Mutating an antibody Fv against a zinc-ribbon domain-containing protein

The target is a zinc-ribbon domain-containing protein from Eubacteriales, and the sequence used here may be just one domain of it. The site is one face of a helix rich in glutamine and acidic residues, together with nearby loops and the N-terminal segment.

Target sequence: MMKCDCEERIGLEINSYNLFINLKDFFEQQEQEGLFLDIKVDEPYYLWRNGNREVAYYATKWYKCKCCGCLWEFEYPDFPQKGFVKKYKDGIYNGTQVIDSKIK

Starting antibody: VH: EVKLVESGGGLVKPGGSLKLSCTASGITDEIVAMSWVRQIPEKRLEWVASIKKDGSTYYPDSVKGRFTISRDNVRNILYLQMSSLRSEDTALYYCARGWRMSYWGQGTLVTVSS VL: DIVMTQAAFSNPVTLGTSASISCRSTKSLKNYGWYIKLYWYLQKPGQSPQLLIYQGSRRASGVPDRFSSSGSGTDFTLRISRVEAEDVGVYYCAQSENKLWTFGGGTKLEIK

In silico complex, binder last:
Amino acid sequence: MMKCDCEERIGLEINSYNLFINLKDFFEQQEQEGLFLDIKVDEPYYLWRNGNREVAYYATKWYKCKCCGCLWEFEYPDFPQKGFVKKYKDGIYNGTQVIDSKIK
Amino acid sequence: EVKLVESGGGLVKPGGSLKLSCTASGITDEIVAMSWVRQIPEKRLEWVASIKKDGSTYYPDSVKGRFTISRDNVRNILYLQMSSLRSEDTALYYCARGWRMSYWGQGTLVTVSS
Amino acid sequence: DIVMTQAAFSNPVTLGTSASISCRSTKSLKNYGWYIKLYWYLQKPGQSPQLLIYQGSRRASGVPDRFSSSGSGTDFTLRISRVEAEDVGVYYCAQSENKLWTFGGGTKLEIK
Repeated sequence: MMKCDCEERIGLEINSYNLFINLKDFFEQQEQEGLFLDIKVDEPYYLWRNGNREVAYYATKWYKCKCCGCLWEFEYPDFPQKGFVKKYKDGIYNGTQVIDSKIK
Repeated sequence: EVKLVESGGGLVKPGGSLKLSCTASGITDEIVAMSWVRQIPEKRLEWVASIKKDGSTYYPDSVKGRFTISRDNVRNILYLQMSSLRSEDTALYYCARGWRMSYWGQGTLVTVSS
Repeated sequence: DIVMTQAAFSNPVTLGTSASISCRSTKSLKNYGWYIKLYWYLQKPGQSPQLLIYQGSRRASGVPDRFSSSGSGTDFTLRISRVEAEDVGVYYCAQSENKLWTFGGGTKLEIK
């Protein structure tokens, strides 16, 4: 029976280069062990709309844990823009933040 | 259950070449990191090569330039091409699956002797 | 390279008591926040190595909770509570900093 430690870990903001490198190494190790699957990023974390213009921002990586099914969303920083890691416990993505300028 | 079986070991003269194979069965449809580790009888374990999912390879200085790790992802076979062999390369060679080396084969013996 | 050092033998232990196995590295292993790149393997007589501990303190699948690992920096300890006859073998520590693996020389666990 495969075990994971996803329940003991939480998402966080990536505000330093050292933290980014450590997190990148962690996720790559889980993938290289076969515990995490690197899956297609299908949904933007941020969607802005203004009439017929749309801007979508997609995370750098999604990982799915084979043991518990949770989804990890990983956006690499591009400093001064910070990155993040977010966990979706049930594996269902609901992280898209939609801003529509036509809605009052 | 994952099973790993090494083959291709044998007796070879110094300066010679040998290609080891490792076949995997059980749960093998994923491409993950794999490694070769050798053990001199009754002595320490020594890592000799790793290959990552993306094909990146890593070696210690002791074998760099002489050994090449590779794999056939269609047939699920891991290889170790060894050249310019020395007596110090005499060992039992294990393949291991996963970056943590969670699964090990039984090893194949390489003897380098004149 | 980071050298991992172990004593060749542990102090002999009585079945059902605790044993400790030490491992020292020549350089401090980096703390990645969630883990360190330290591993323990057991090689039972006549068998291939098997993973016991990864990421410094995480037990591999099927490893009983009487095995635990602690330590940081350069000094690491594997502790085995309630030692059983099946625990006999050679215990190796290993590290993987910079994707370069090194193993300790191994420590043989003896039952008196």

All structures and binding outcomes here come from computation, and none is measured. Residues are numbered sequentially along each chain, not by an antibody numbering scheme.

At the start, the heavy chain gathers around target Q32 and E33 at the end of the helix, while light-chain CDR-L1 lies along target N18 to Q29. Each round mutates the reference, meaning the best design so far, and is judged against it.

Round 1 combines heavy-chain W99N with light-chain N31R and Y32D, and is predicted to destabilize the complex. In the reference, W99 in CDR-H3 packs against target Q29 and Q32 and hydrogen bonds through its backbone to Q32 and E33. In CDR-L1, Y32 rests on target N22, which N31 only grazes. The variant has no reliable pose. Losing two aromatic rings may cost packing, but the three mutations cannot be judged separately.

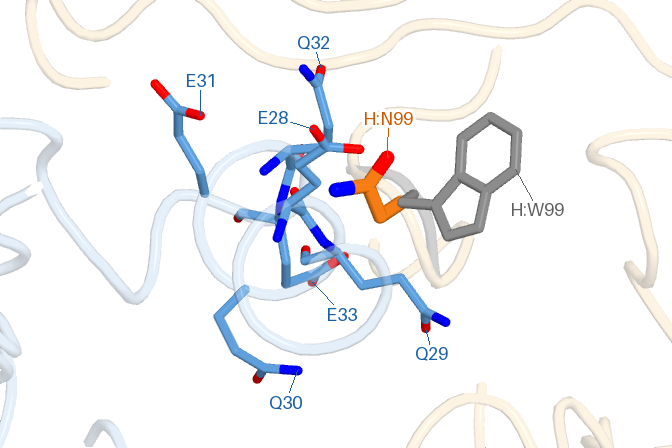
Heavy-chain W99N overlaid on the reference pose near target E28 to E33, with the old side chain gray, the new one orange and target residues blue. Throughout, dashed lines are the polar contacts of just the one model drawn; only those that persist from model to model count as bonds in the text.

In round 2, heavy-chain G98F is predicted to destabilize the complex. This CDR-H3 glycine makes only glancing contact with target Q32 and E33, and with phenylalanine the model cannot place the antibody with confidence. A ring may not fit here, or the loop may need glycine's backbone freedom.

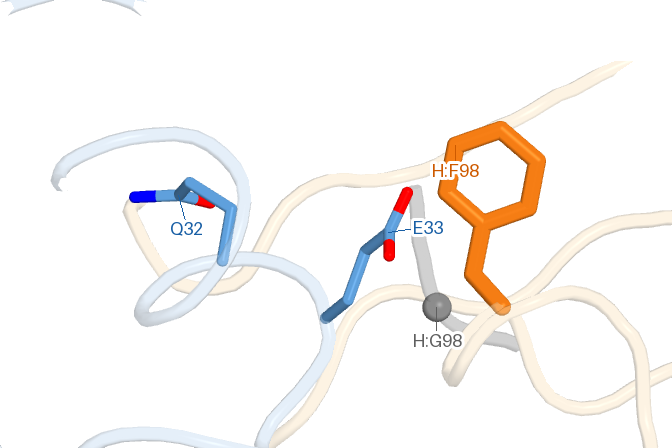
Heavy-chain G98F beside target Q32 and E33.

Round 3 brings heavy-chain A33I and S102A together with light-chain Y32Q, and predicted stability falls. A33 in CDR-H1 sits against target Q32, backbone bonded to backbone, and S102 in CDR-H3 hydrogen bonds to target E33. Branched isoleucine could crowd that close approach, alanine lacks serine's hydroxyl, and glutamine removes the ring on target N22. No dependable pose emerges to show which matters.

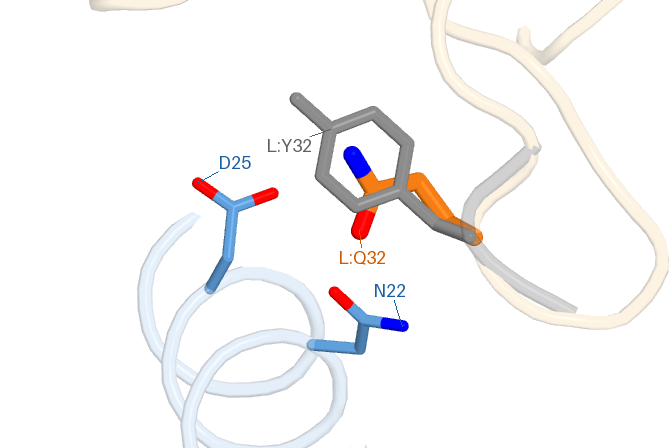
Light-chain Y32Q overlaid on the reference pose near target N22 and D25.

Light-chain Y32K, alone in round 4, is predicted to destabilize the complex. A flexible, positive side chain replaces the ring that packs on target N22, and the pose becomes uncertain. Lysine seems a poor fit here, although acidic target D25 is nearby.

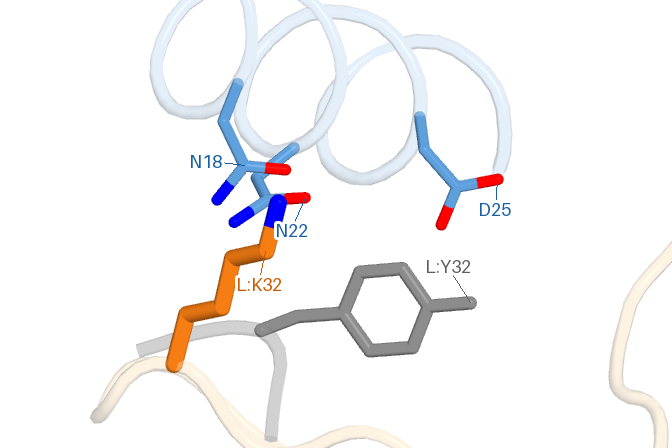
Light-chain Y32K overlaid on the reference pose near target N18, N22 and D25.

Round 5 tries heavy-chain W99Y and S102L with light-chain Y32F, a set predicted to destabilize the complex. Both aromatic positions keep a ring, but the one against target Q29 and Q32 shrinks, the one on target N22 loses its hydroxyl, and leucine cannot make serine's bond to target E33. Without a trustworthy pose, the cause stays open.

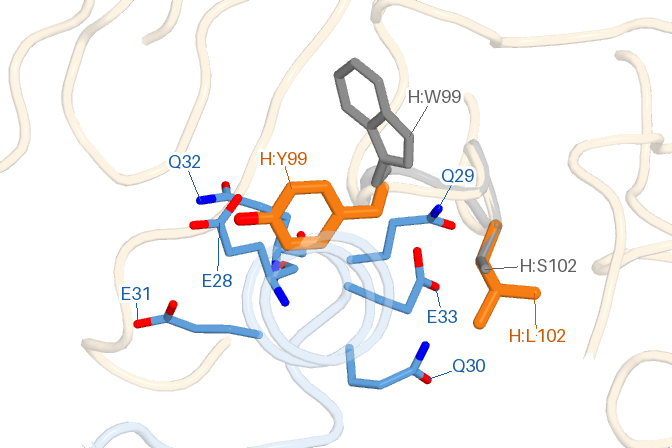
Heavy-chain W99Y and S102L overlaid on the reference pose near target E28 to E33.

Heavy-chain E30S, in round 6, leaves the predicted stability about the same. This CDR-H1 glutamate packs on target L37 and K66 and forms a salt bridge with K66. Serine keeps a hydrogen bond to that lysine, while light-chain K30 loses its bond to target N18. The salt bridge appears replaceable, but with no gain the mutation is not kept.

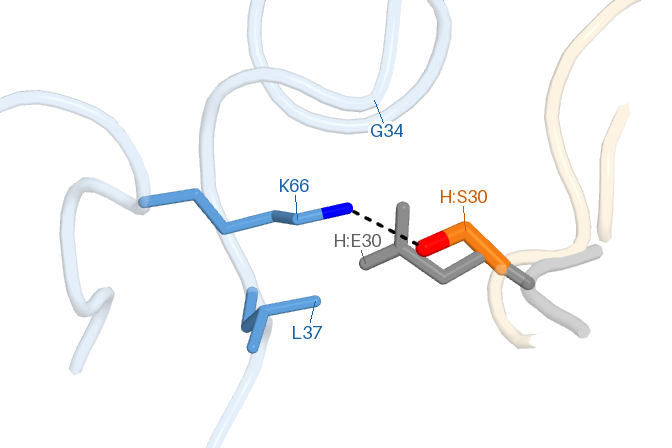
Heavy-chain E30S near target G34, L37 and K66.

Round 7 tests heavy-chain V32I, which is predicted neither to stabilize nor to destabilize the complex appreciably. Valine in CDR-H1 packs on target Q32 and E33, and the slightly longer isoleucine also reaches G34. Meanwhile, heavy-chain K53 stops packing on target E31, and the bond from light-chain K30 to target N18 disappears. Gains and losses may cancel, and the reference stands.

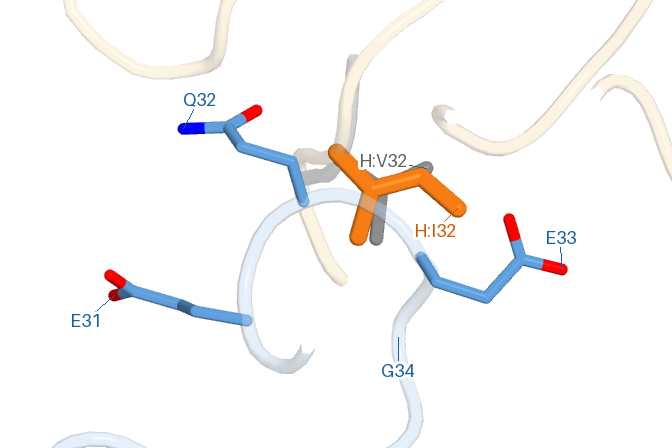
Heavy-chain V32I beside target E31, Q32, E33 and G34.

With heavy-chain W99F in round 8, the complex is predicted to be less stable. Phenylalanine offers target Q29 and Q32 a smaller face than tryptophan does, and no convincing pose results. This single mutation suggests that the full indole matters, which also fits the asparagine and tyrosine variants.

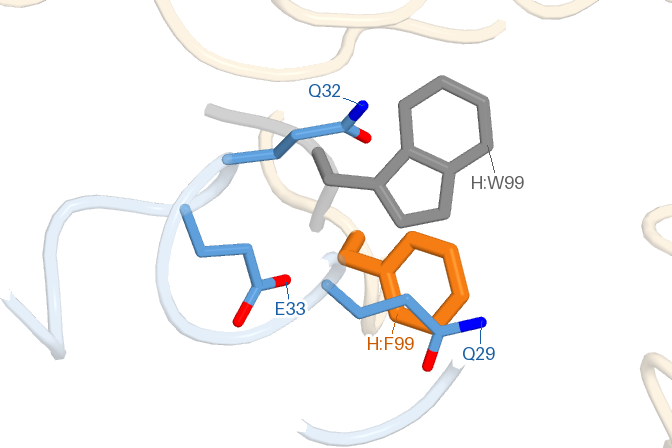
Heavy-chain W99F beside target Q29, Q32 and E33.

Round 9 introduces heavy-chain V32Y and is predicted to destabilize the complex. Valine's packing on target Q32 and E33 gives way to an unresolved pose. Since isoleucine is tolerated, the space probably admits a modest aliphatic side chain but not a tyrosine ring.

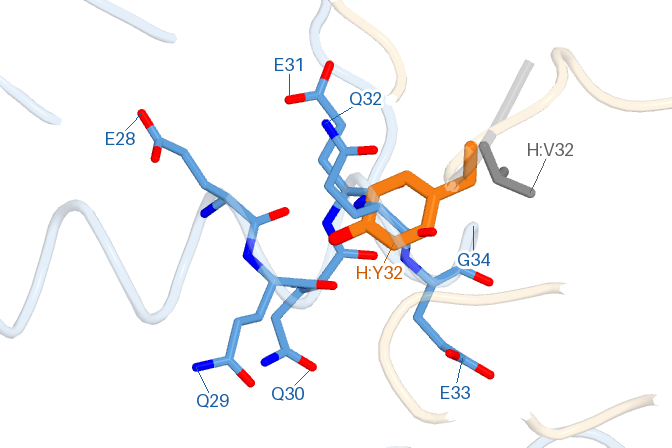
Heavy-chain V32Y overlaid on the reference pose near target E28 to G34.

In round 10, heavy-chain R100W is predicted to stabilize the complex greatly. The CDR-H3 arginine hydrogen bonds to target Q30 and packs on E33. Tryptophan keeps the backbone bond to E33, packs on Q30, E33 and L35, and hydrogen bonds to Q29. Light-chain W34 also gains contact with target W72, and light-chain Q55 engages target F26 and Q29. A broad, rigid ring probably covers the leucine and the nonpolar stems of the polar side chains better than arginine can. This variant becomes the reference.

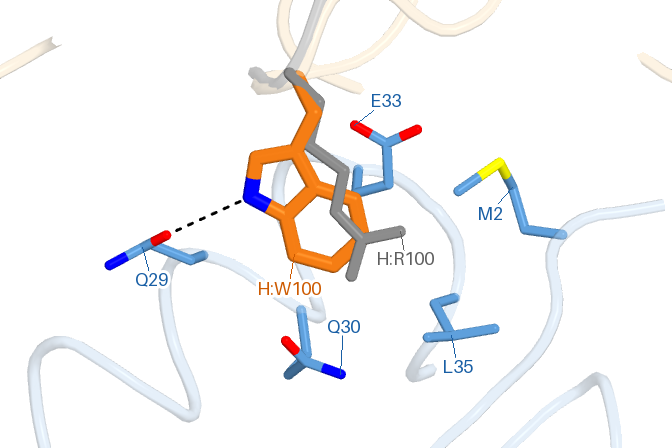
Heavy-chain R100W among target M2, Q29, Q30, E33 and L35.

Heavy-chain A33H follows in round 11 and is predicted to destabilize the complex severely. Histidine retains the backbone bond to target Q32 but loses alanine's packing against it. Heavy-chain W99 loses its own backbone bond to that glutamine, and contacts with target L37 and F26 lapse elsewhere. The larger side chain likely disturbs a tight fit, as isoleucine may have done.

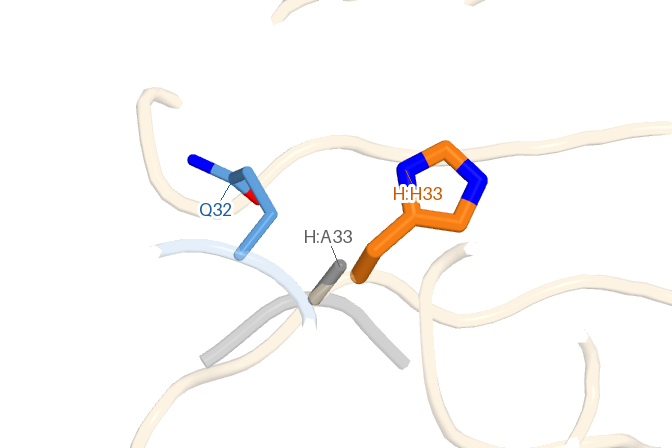
Heavy-chain A33H beside target Q32.

Round 12 makes light-chain K30L, which is predicted to stabilize the complex. The CDR-L1 lysine hydrogen bonds to target N22, whereas leucine makes no lasting contact, so its own contacts do not explain the gain. Its neighbors do add packing: light-chain Y32 on target N18, W34 on target F27 and Y35 on target N22. The loop may settle better against the helix, outweighing losses that include the bond from light-chain Y35 to target D25. K30L joins R100W in the reference.

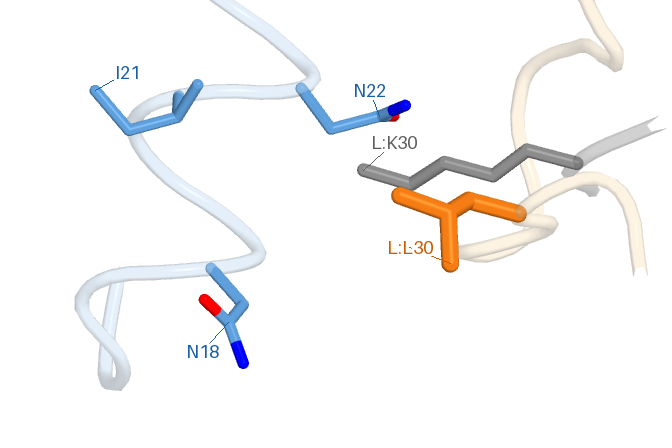
Light-chain K30L near target N18, I21 and N22.

Round 13 groups heavy-chain K53Y and S102E with light-chain Q55F, and a large destabilization is predicted. K53 in CDR-H2 forms a salt bridge with target E31, S102 bonds to target E33, and Q55 in CDR-L2 packs on target F26 and bonds to Q29 and Q30. The mutations remove these polar partners and put a negative charge near target E33. Any of this could hurt, and the variant gives no reliable pose to inspect.

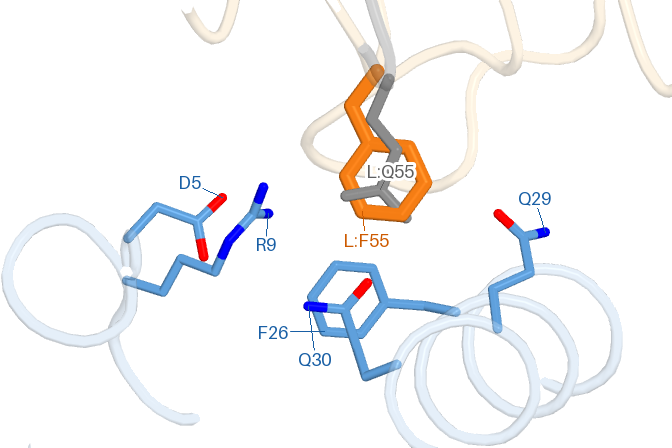
Light-chain Q55F overlaid on the reference pose near target D5, R9, F26, Q29 and Q30.

In round 14, heavy-chain S102V with light-chain Y32E and Y54L is predicted to stabilize the complex. Valine gives up serine's bond to target E33 and only brushes it and M2. Light-chain E32 trades tyrosine's packing on target N18 and N22 for a hydrogen bond to S16, packing on N18 and L19, and a backbone bond to N22. In the light-chain framework, L54 packs on target M2, where tyrosine made no stable contact. Light-chain L30 now touches target N18, while heavy-chain K53 loses its salt bridge to target E31.

Glutamate may suit the start of the helix, where negative charge is often favorable, though the shorter aspartate gave no benefit in round 1's combination. No mutation can be credited alone, but this background evidently needs neither the light-chain Y32 ring nor the heavy-chain S102 hydroxyl. All three pass into the reference.

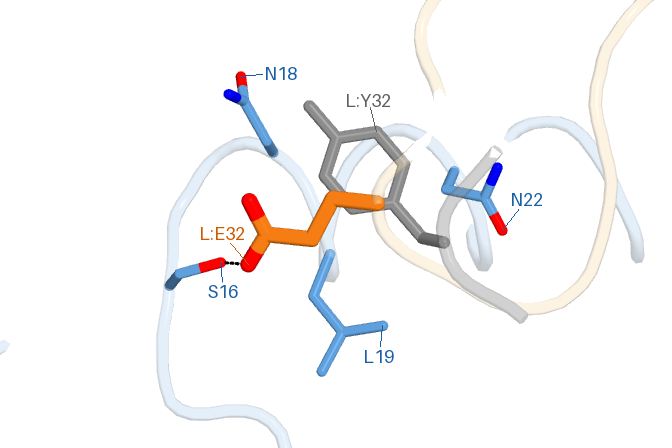
Light-chain Y32E beside target S16, N18, L19 and N22.

Round 15 changes the light chain with L30V, G33N and L54M, and is predicted to destabilize the complex sharply. Leucine 30 by now packs on target N18 and N22, whereas valine scarcely reaches N22. Asparagine loses the faint contact that G33 has with target L19 and N22, and methionine still packs on target M2. Light-chain E32 loses its bonds to target S16 and N22. The shorter valine or the loss of glycine may reshape CDR-L1, but neither is tested alone.

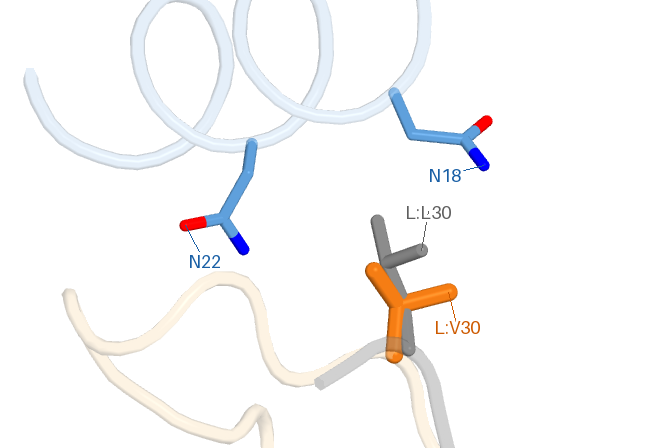
Light-chain L30V near target N18 and N22.

Heavy-chain Y103G, in round 16, is predicted to be strongly destabilizing. This CDR-H3 tyrosine hydrogen bonds to the backbone of target M1, and with glycine the pose is no longer well defined. Beyond that bond, the ring may help support the loop that carries heavy-chain W99 and W100.

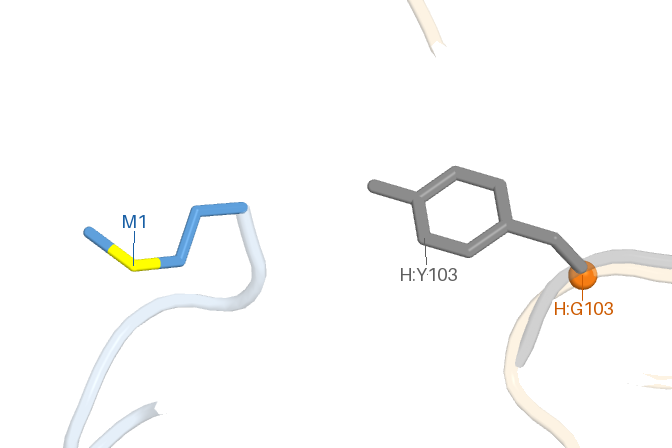
Heavy-chain Y103G overlaid on the reference pose near target M1.

Round 17 restores the original residue with heavy-chain W100R, which is predicted to destabilize the complex greatly. Arginine keeps its contact with target E33 and adds a salt bridge there, but gives up tryptophan's packing on M2, Q29, Q30 and L35 and its bond to Q29. Light-chain Q55 loses the contacts with target F26 and Q29 that appeared in round 10. At this position, covering the surface seems to be worth more than pairing charges.

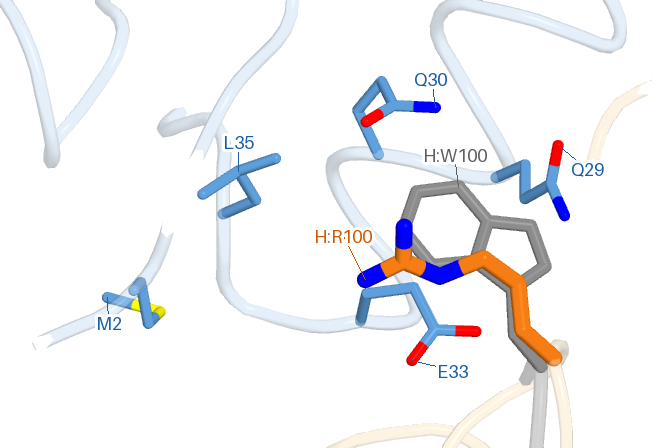
Heavy-chain W100R among target M2, Q29, Q30, E33 and L35.

The best design overall is the round 14 variant, carrying heavy-chain R100W and S102V and light-chain K30L, Y32E and Y54L. It is predicted to form a far more stable complex than the starting antibody, and its interface is modelled with confidence.

Final antibody: VH: EVKLVESGGGLVKPGGSLKLSCTASGITDEIVAMSWVRQIPEKRLEWVASIKKDGSTYYPDSVKGRFTISRDNVRNILYLQMSSLRSEDTALYYCARGWWMVYWGQGTLVTVSS VL: DIVMTQAAFSNPVTLGTSASISCRSTKSLLNEGWYIKLYWYLQKPGQSPQLLILQGSRRASGVPDRFSSSGSGTDFTLRISRVEAEDVGVYYCAQSENKLWTFGGGTKLEIK

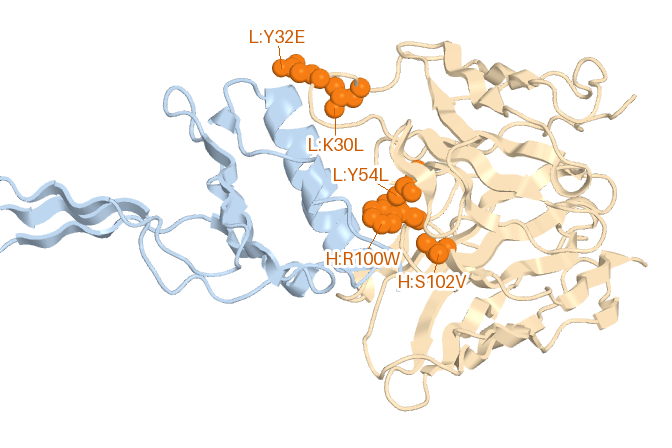
The whole final complex, with the target pale blue, the antibody pale orange and the side chains that differ from the start as orange spheres.

For the heavy chain, the predictions favor large aromatic side chains in CDR-H3. The clearest preference is tryptophan at 100, spanning target M2, Q29, Q30, E33 and L35, supported by tryptophan at 99 on target Q29 and tyrosine at 103 by target M1. Around target Q32 and E33 they favor small residues: alanine at 33, glycine at 98, and valine or isoleucine at 32. Position 30 can meet target K66 with glutamate or serine.

For the light chain, they favor leucine over lysine at 30 and, as a set with heavy-chain V102, glutamate at 32 near target S16 and leucine at 54 on target M2. W34 lies against a hydrophobic patch that includes target L23, F26, F27 and W72, Y35 and Q55 engage target F26 and Q29, and K37 and R58 pair with target D25 and D5, though none of these five is tested alone. The predictions argue against adding rings at the tight positions by target Q32, shrinking the CDR-H3 aromatics, or giving up broad packing for a salt bridge simply because the helix is acidic.